# Mutating a minibinder against the molybdopterin synthase sulfur carrier subunit

The target was the molybdopterin synthase sulfur carrier subunit from Gammaproteobacteria.

Target sequence: MLKVLFFARVRETLDCAQLELPWSEQVARLDALQDSLCAQHGARWREVLEEDNMIRAVNQVVVQGDCALADGDEVAFFPPVTGG

Starting binder sequence: SANEDFLNFFARALRKTMAIIKRVEKEQGADSPEAKKYVRIYKQLVSWYNGTFRLYLRELAASGLAPPLQ

Predicted starting complex, target first:
Amino acid sequence: MLKVLFFARVRETLDCAQLELPWSEQVARLDALQDSLCAQHGARWREVLEEDNMIRAVNQVVVQGDCALADGDEVAFFPPVTGG
Amino acid sequence: SANEDFLNFFARALRKTMAIIKRVEKEQGADSPEAKKYVRIYKQLVSWYNGTFRLYLRELAASGLAPPLQ
């Protein structure tokens, strides 16, 4: 299972604090997971998650760019601290 | 609360990122691009932690759930 967390404005705008999904090759990379979530949940999720400077973390480590995900990983999305 | 969840997450993230910085600085030097990248990330996490802490204190004061310690 992958666990996905949403914080601050992301959590409130999506009305979703967390979700879990099975790990598979289709979501074995961070970019693929994000694309899968956006495809499943629609345009509002894409607008929020694709905001400039959205911060993504895997197992409490912020990542820049794509990376591999393993079964049992925790992924988090939250906005930057500055005004936007 | 949501702010408390944030503080717990950022506290753990700060510890893990500092550990990465120390390892990368030992392996590649403090001036390496990778070390500078994780220092920038650490600074962003500190900003989130400090901003969230201020919101958490305001939340406690506004709620009346945590009166002065007297």

All structures and effects described here were predicted by a structural model, so they are plausible but have not been checked by experiment.

## The surface around target Phe78 and Phe7

The first design carried L45H, in the binder's second helix, and the mutation was predicted to be very harmful. Leu45 had rested against the ring of target Phe78, whereas with histidine there the binder could not be placed on the target with any confidence. Histidine is more polar than leucine and needs hydrogen-bond partners when buried, so it probably made a poor match for this hydrophobic spot. Leu45 stayed.

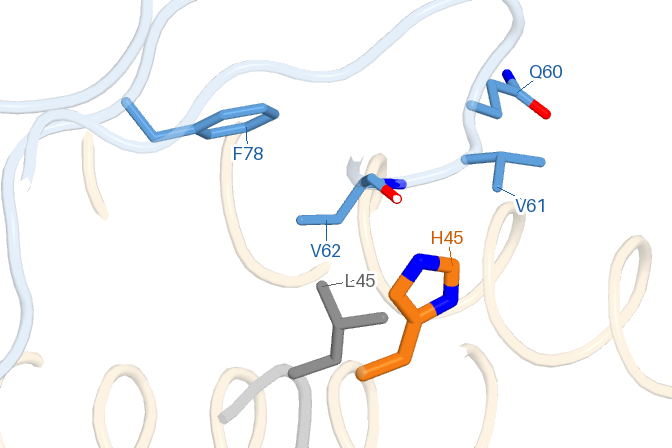
L45H beside target Gln60, Val61, Val62 and Phe78, with the old side chain in gray, the new one in orange and the target's residues in blue. Here and below, any dashes link polar atoms that lie close in one sampled model; the text goes by what most predictions agree on, which may be fewer bonds.

F6P, near the start of the binder's first helix, was predicted to be helpful compared with the starting design. Phe6 had touched target Phe7 and Ala8. Proline kept only the contact with Phe7, while binder Gln44, in the other helix, picked up one with target Pro80. Proline is often tolerated in the first turn of a helix, but the contacts did not clearly explain an improvement. The Pro6 variant became the best design so far.

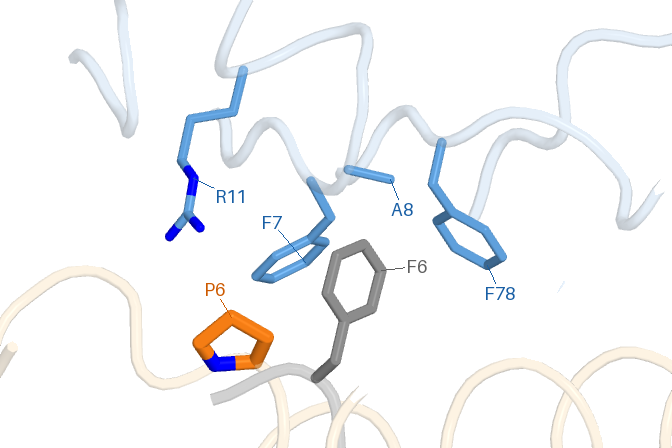
F6P with target Phe7, Ala8, Arg11 and Phe78.

## The first helix, from target Phe7 to Val61

K16R, farther along the first helix, was predicted to be harmful and was not kept. Binder Lys16 had formed hydrogen bonds with the backbone of target Asn59 and with Gln60, and had lain against Gln60 and Val61. Arginine made the same contacts and kept the positive charge, so the reason was not obvious. Its broad, flat guanidinium group may have fitted this loop less comfortably than lysine's compact amino group.

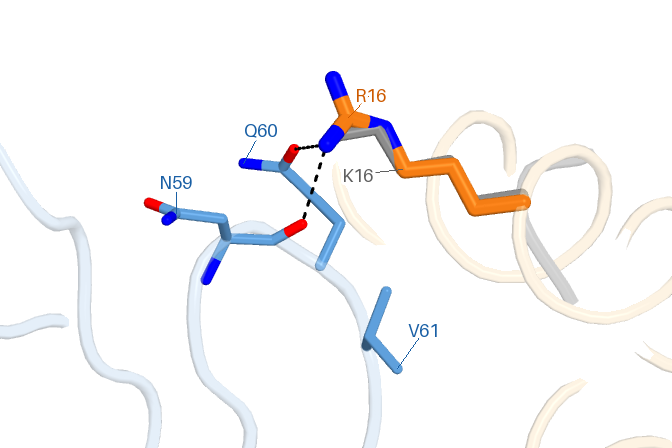
K16R next to target Asn59, Gln60 and Val61.

The next design added F10L to the first helix of the Pro6 binder, a mutation predicted to be helpful. Leucine touched target Phe7 and Phe78, just as phenylalanine had, but the binder shifted on the target. Binder Asn3 gained a hydrogen bond to target Arg11, binder Asp5 formed a salt bridge with target Lys3, and Pro6 reached target Leu5. In exchange, binder Phe9, Lys37 and Gln44 lost touch with target Phe78, Gln64 and Pro80, respectively. A smaller side chain that was still hydrophobic may have let the helix settle better against the target's rings. The best design so far now held both Pro6 and Leu10.

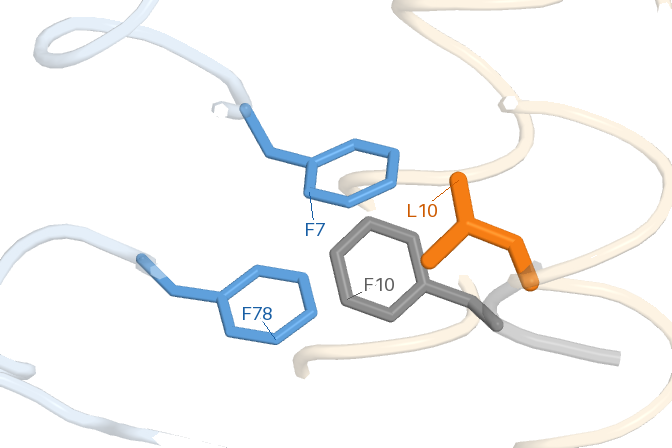
F10L with target Phe7 and Phe78.

K16R was then tried on this new background, where it was predicted to be very harmful. Once again arginine reproduced lysine's hydrogen bonds to target Asn59 and Gln60 and its packing against Gln60 and Val61, leaving the loss unexplained by the contacts. Seeing it in both backgrounds suggested that the shape of the side chain mattered here, beyond its charge. Lys16 was retained.

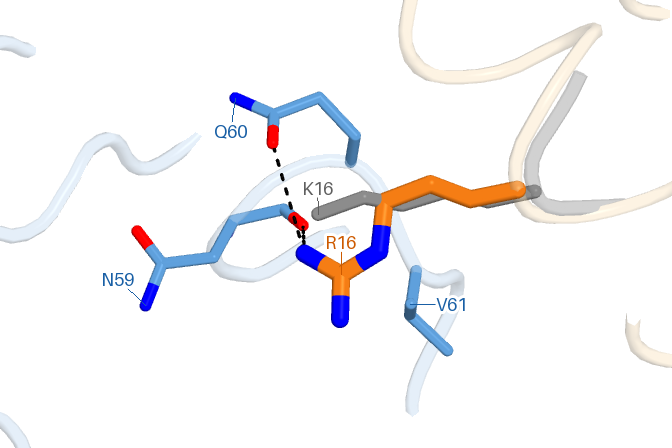
K16R and the target loop residues Asn59, Gln60 and Val61.

## The second helix at target Val62

I41T, in the binder's second helix, was predicted to do considerable harm. Ile41 had made a hydrophobic contact with target Val62, and the threonine variant gave no reliable binding arrangement. Threonine branches at the same carbon as isoleucine, but it is shorter and carries a hydroxyl group, so it probably covered the valine less well. The mutation was dropped.

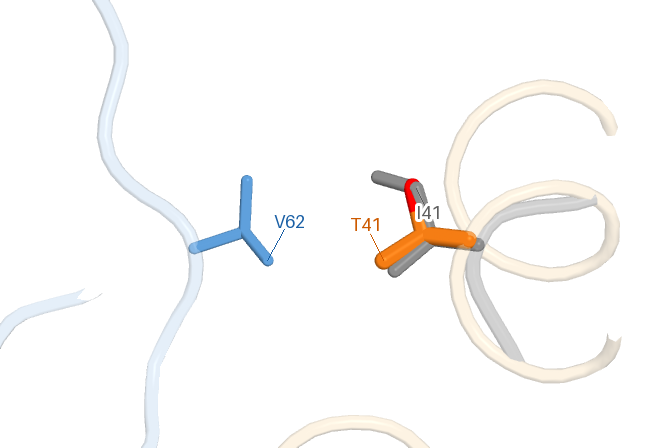
I41T near target Val62, with the variant laid onto the earlier design's pose.

## The hydrophobic face, from target Phe7 to Ile55

P6F returned binder position 6 to its original residue while keeping Leu10, and it was predicted to be very helpful. Proline had touched target Leu5 and Phe7, whereas phenylalanine spanned Phe7, Ala8 and Phe78. The binder shifted again, and its Phe9 left target Leu5 and regained Phe78. Binder Asp5 switched its salt bridge from target Lys3 to Arg11, which also gained a contact with binder Ala2 and lost its hydrogen bond to binder Asn3.

Proline had thus been preferred at position 6 alongside Phe10, and phenylalanine alongside Leu10. These positions lie about one helical turn apart, so one interpretation is that two large rings crowded each other and that leucine made room for Phe6 to reach target Phe78. The binder with Phe6 and Leu10 became the best design so far.

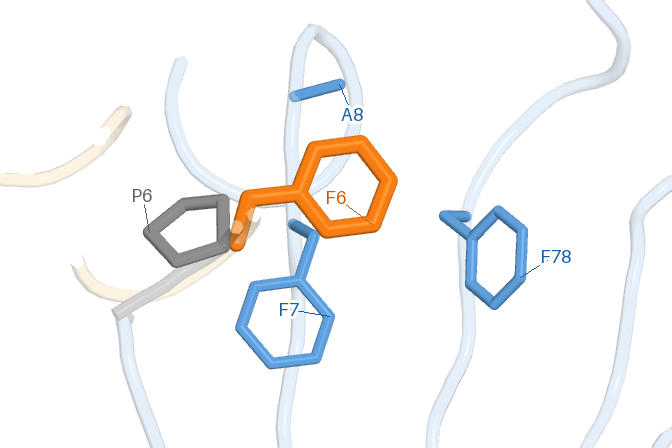
P6F with target Phe7, Ala8 and Phe78, the old binder laid onto the new pose.

For F9I, also in the first helix, the predicted effect was very harmful. Binder Phe9 had nestled among target Phe7, Gln60, Ala76 and Phe78, and with isoleucine no convincing complex emerged. Hydrophobicity alone was apparently not enough. Isoleucine probably lacked the reach and the flat face needed to span these residues, so Phe9 remained.

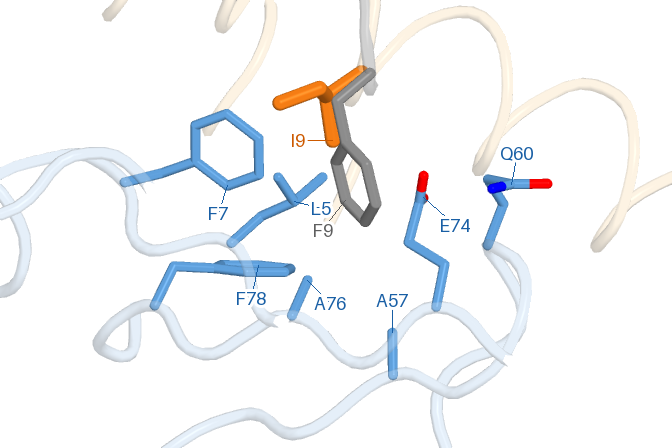
F9I laid onto the earlier design's pose, among target residues including Phe7, Gln60, Ala76 and Phe78.

In the second helix, Q44L was predicted to be strongly harmful. Binder Gln44 had leaned on target Ile55, and after the mutation the binder's position became uncertain. Leucine might seem a natural partner for an isoleucine, so this contact did not account for the result. Perhaps the site was partly exposed to water and suited glutamine's slender chain and polar tip. Gln44 was kept.

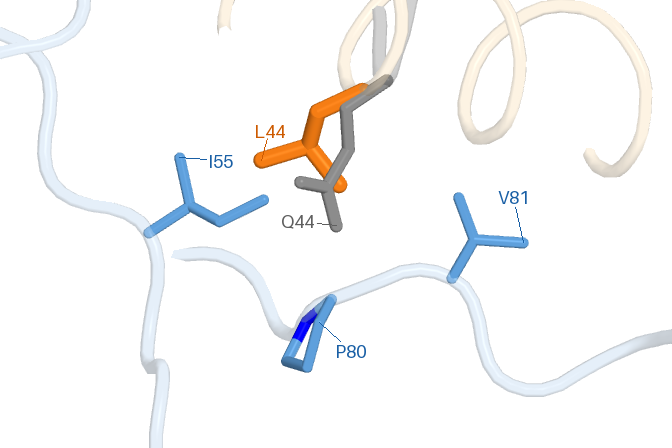
Q44L laid onto the earlier design's pose, near target Ile55, Pro80 and Val81.

Back in the first helix, F6L was predicted to be very harmful. Where binder Phe6 had touched target Phe7, Ala8 and Phe78, leucine reached only Phe7, and binder Ser47 also lost its contact with target Val81. The same substitution had helped at position 10, but here it seemed to leave part of the hydrophobic surface uncovered. It was not carried forward.

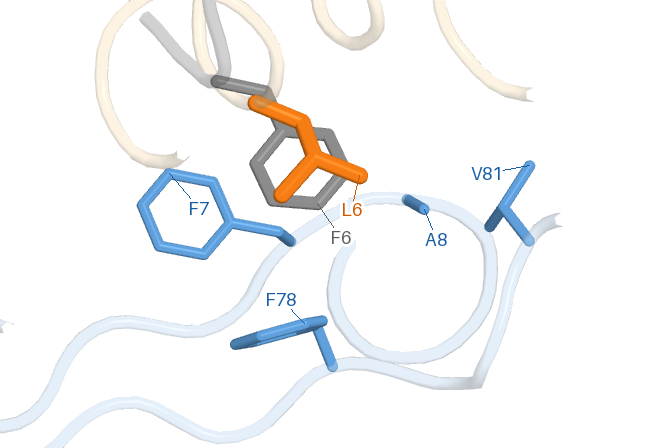
F6L with target Phe7, Ala8, Phe78 and Val81.

## The first helix along target Gln60 and Arg11

R12K, in the middle of the first helix, was predicted to be harmless, with essentially no change from the best design so far. Binder Arg12 had only grazed target Gln60, and lysine lay more closely against it while preserving the charge. The closer contact brought no evident benefit, and Arg12 stayed.

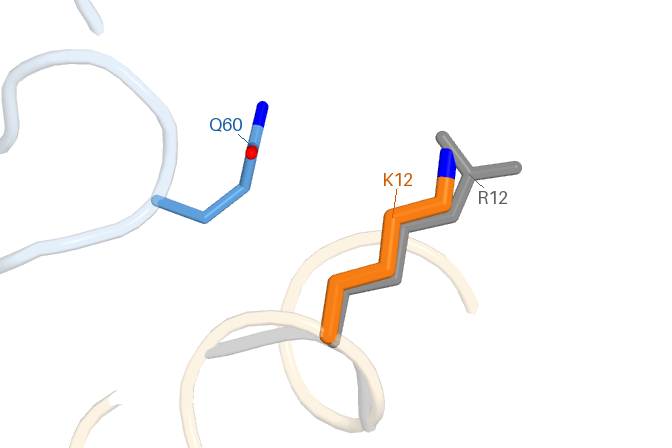
R12K beside target Gln60.

One residue along, A13D was predicted to be very harmful. The methyl group of binder Ala13 had sat against target Gln60, and the aspartate variant could not be positioned reliably. Aspartate probably pushed both extra bulk and a poorly solvated charge into a tight space, and it also favors helices less than alanine does. Ala13 was retained.

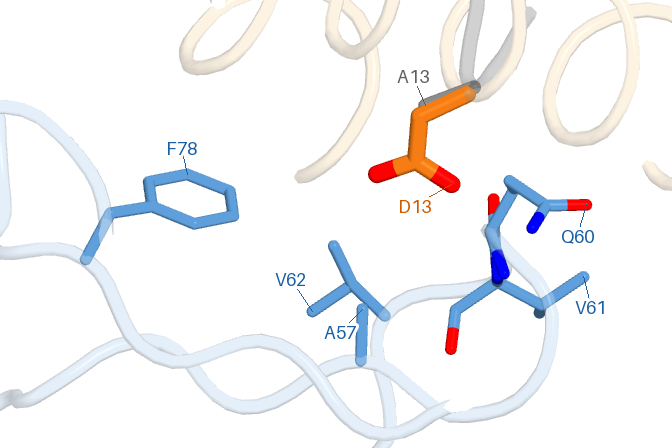
A13D laid onto the earlier design's pose, with target Ala57, Gln60, Val61, Val62 and Phe78.

The following design carried F6R, which was predicted to be severely harmful. The binder's ring had covered target Phe7, Ala8 and Phe78, and with arginine there was no trustworthy model of the complex. A charged group is a poor substitute on such a nonpolar patch, and nearby target Arg11 may have repelled it as well. Phe6 stayed in place.

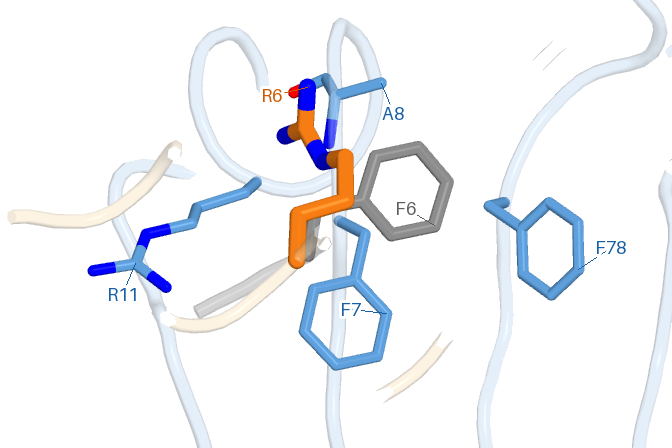
F6R laid onto the earlier design's pose, with target Phe7, Ala8, Arg11 and Phe78.

Near the start of the same helix, D5E was predicted to be harmless, though no improvement. Glutamate preserved the salt bridge that binder Asp5 had made with target Arg11, although binder Phe6 lost touch with target Ala8. The flexible arginine could presumably accommodate an acid of either length. The best design so far kept Asp5.

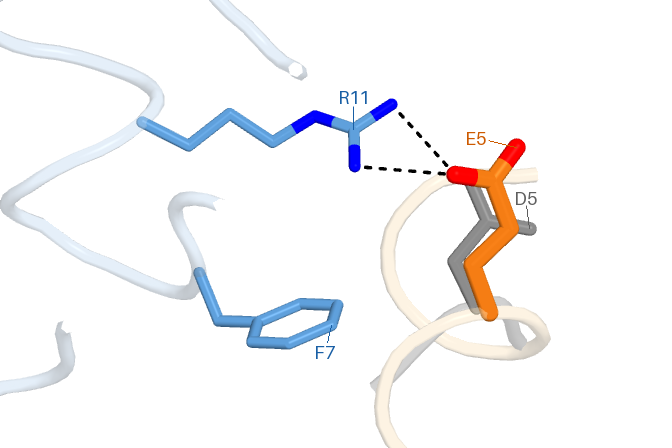
D5E with target Phe7 and Arg11.

R12Y was predicted to be very harmful and was discarded. Binder Arg12 had made only glancing contact with target Gln60, yet tyrosine left the binder without a well-defined placement. So light a contact could hardly explain so large an effect. Since lysine had been tolerated, the rigid, bulky ring may have been difficult to accommodate beside the target loop.

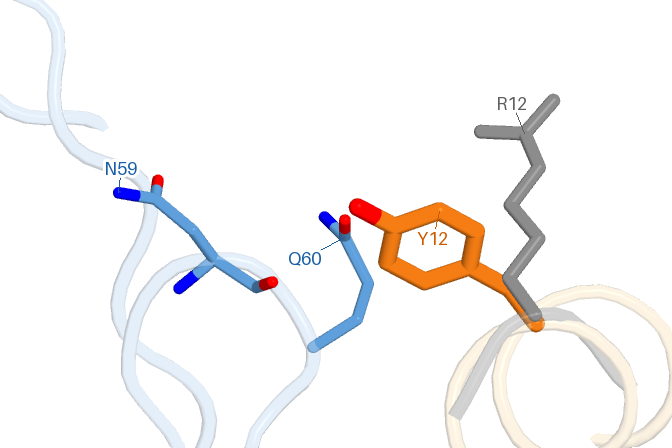
R12Y laid onto the earlier design's pose, next to target Asn59 and Gln60.

## Both helices along target Gln60 to Gln64

A13H, in the first helix, was also predicted to do great harm. Replacing the alanine that had touched target Gln60 again yielded no dependable complex. Histidine is mostly uncharged at neutral pH, so size looked like a better common explanation for this result and that of A13D than charge did. Ala13 remained.

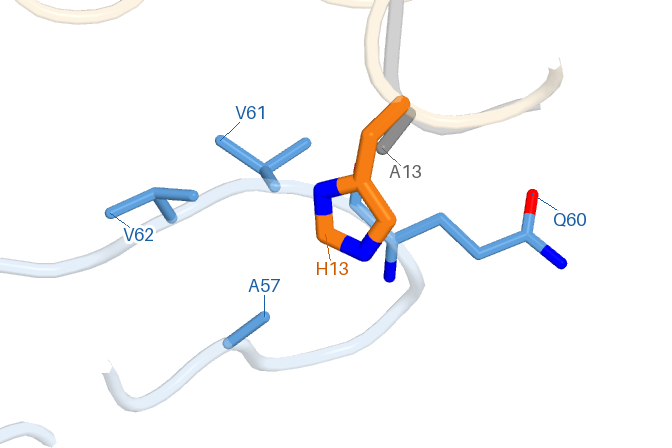
A13H with target Ala57, Gln60, Val61 and Val62.

In the second helix, I41R was predicted to be harmful. Arginine kept the contact that binder Ile41 had made with target Val62, added a hydrogen bond to that residue's backbone and reached Val63, while binder Lys37 lost its contact with target Gln64. Its long carbon chain may have partly stood in for isoleucine, which would fit its faring less badly than threonine. Even with the added contacts it was a step backward, so Ile41 was kept.

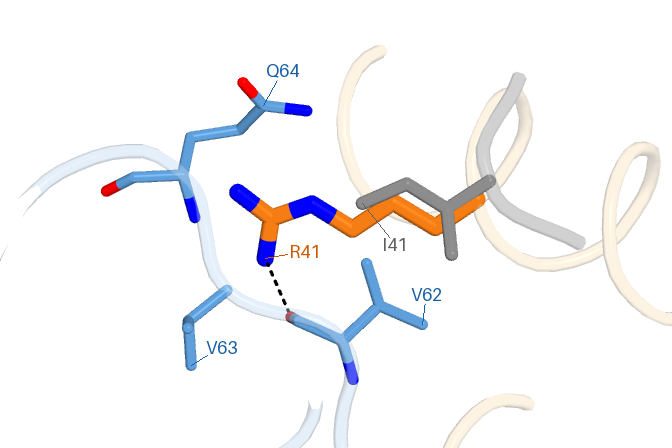
I41R alongside target Val62, Val63 and Gln64.

With A13R in the first helix, the prediction was again very harmful. Alanine had fitted against target Gln60, whereas arginine gave no credible docking arrangement and was not adopted. Acidic, largely neutral and basic replacements had now all fared badly, and all were larger than alanine. The helix probably passed too close to the target here to allow much more than a methyl group.

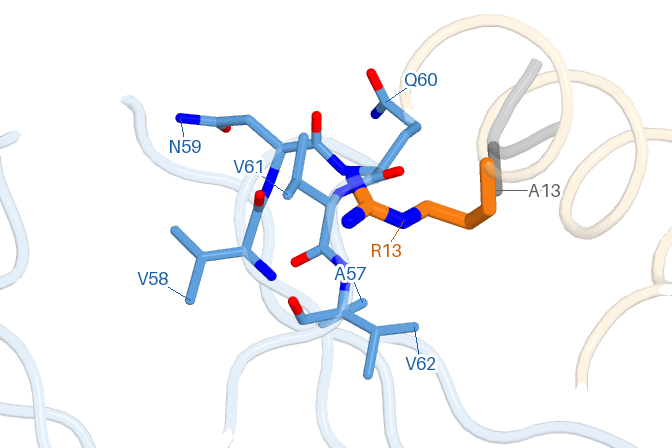
A13R laid onto the earlier design's pose, with target residues Ala57 through Val62.

At the neighboring position, R12N was predicted to be harmless, leaving the design about where it had been. Asparagine rested on target Gln60, which binder Arg12 had only brushed, while binder Ala13 lost its own contact with that residue. A positive charge therefore seemed unnecessary at position 12. With nothing gained, Arg12 stayed.

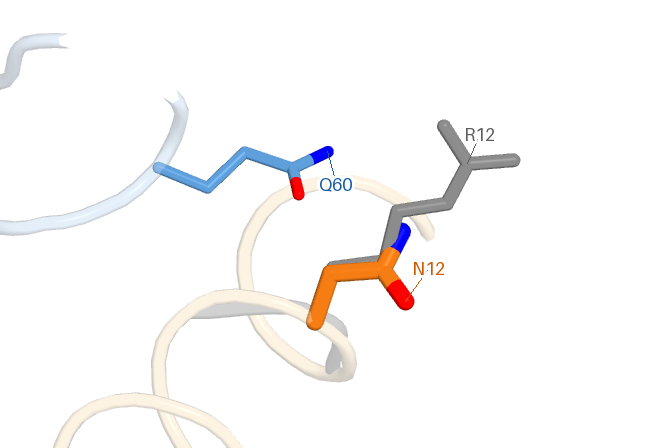
R12N beside target Gln60.

## The whole interface

The best design overall was the one produced by P6F: SANEDFLNFLARALRKTMAIIKRVEKEQGADSPEAKKYVRIYKQLVSWYNGTFRLYLRELAASGLAPPLQ

Because the two accepted mutations at position 6 cancelled out, it differed from the starting binder only by F10L. It was predicted to be far better than the start, with a confidently modelled interface. Leu10 was not itself among the main contacts of that model, which suggested that it helped indirectly, perhaps by making room for its neighbors.

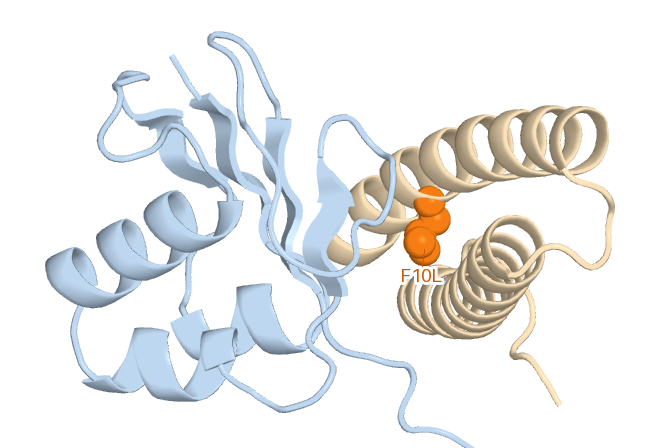
The final complex, with the target in pale blue, the binder in pale orange and the side chain changed by F10L as orange spheres.

Taken together, the predictions favored a binder that covered the hydrophobic surface around target Phe7 and Phe78 with aromatic rings at positions 6 and 9, the smaller leucine at 10 and another leucine at 45. Binder Trp48 also lay across target Ala8 and Phe78 through Val81 and hydrogen-bonded to the backbone of Pro79, although no mutation tested it. Along the target loop from Asn59 to Val62, the preferred binder residues were a small alanine at 13, a hydrogen-bonding lysine at 16 and a hydrophobic isoleucine at 41. Glutamine was favored at 44, against target Ile55. The edges allowed more freedom, with either acid at position 5 pairing with target Arg11, and arginine, lysine or asparagine serving at 12.

The predictions argued against polar or charged replacements at binder positions 6, 41 and 45, and against giving up the rings at 6 and 9 once Leu10 was present. They also disfavored larger side chains at 13, tyrosine at 12, arginine at 16 and leucine at 44.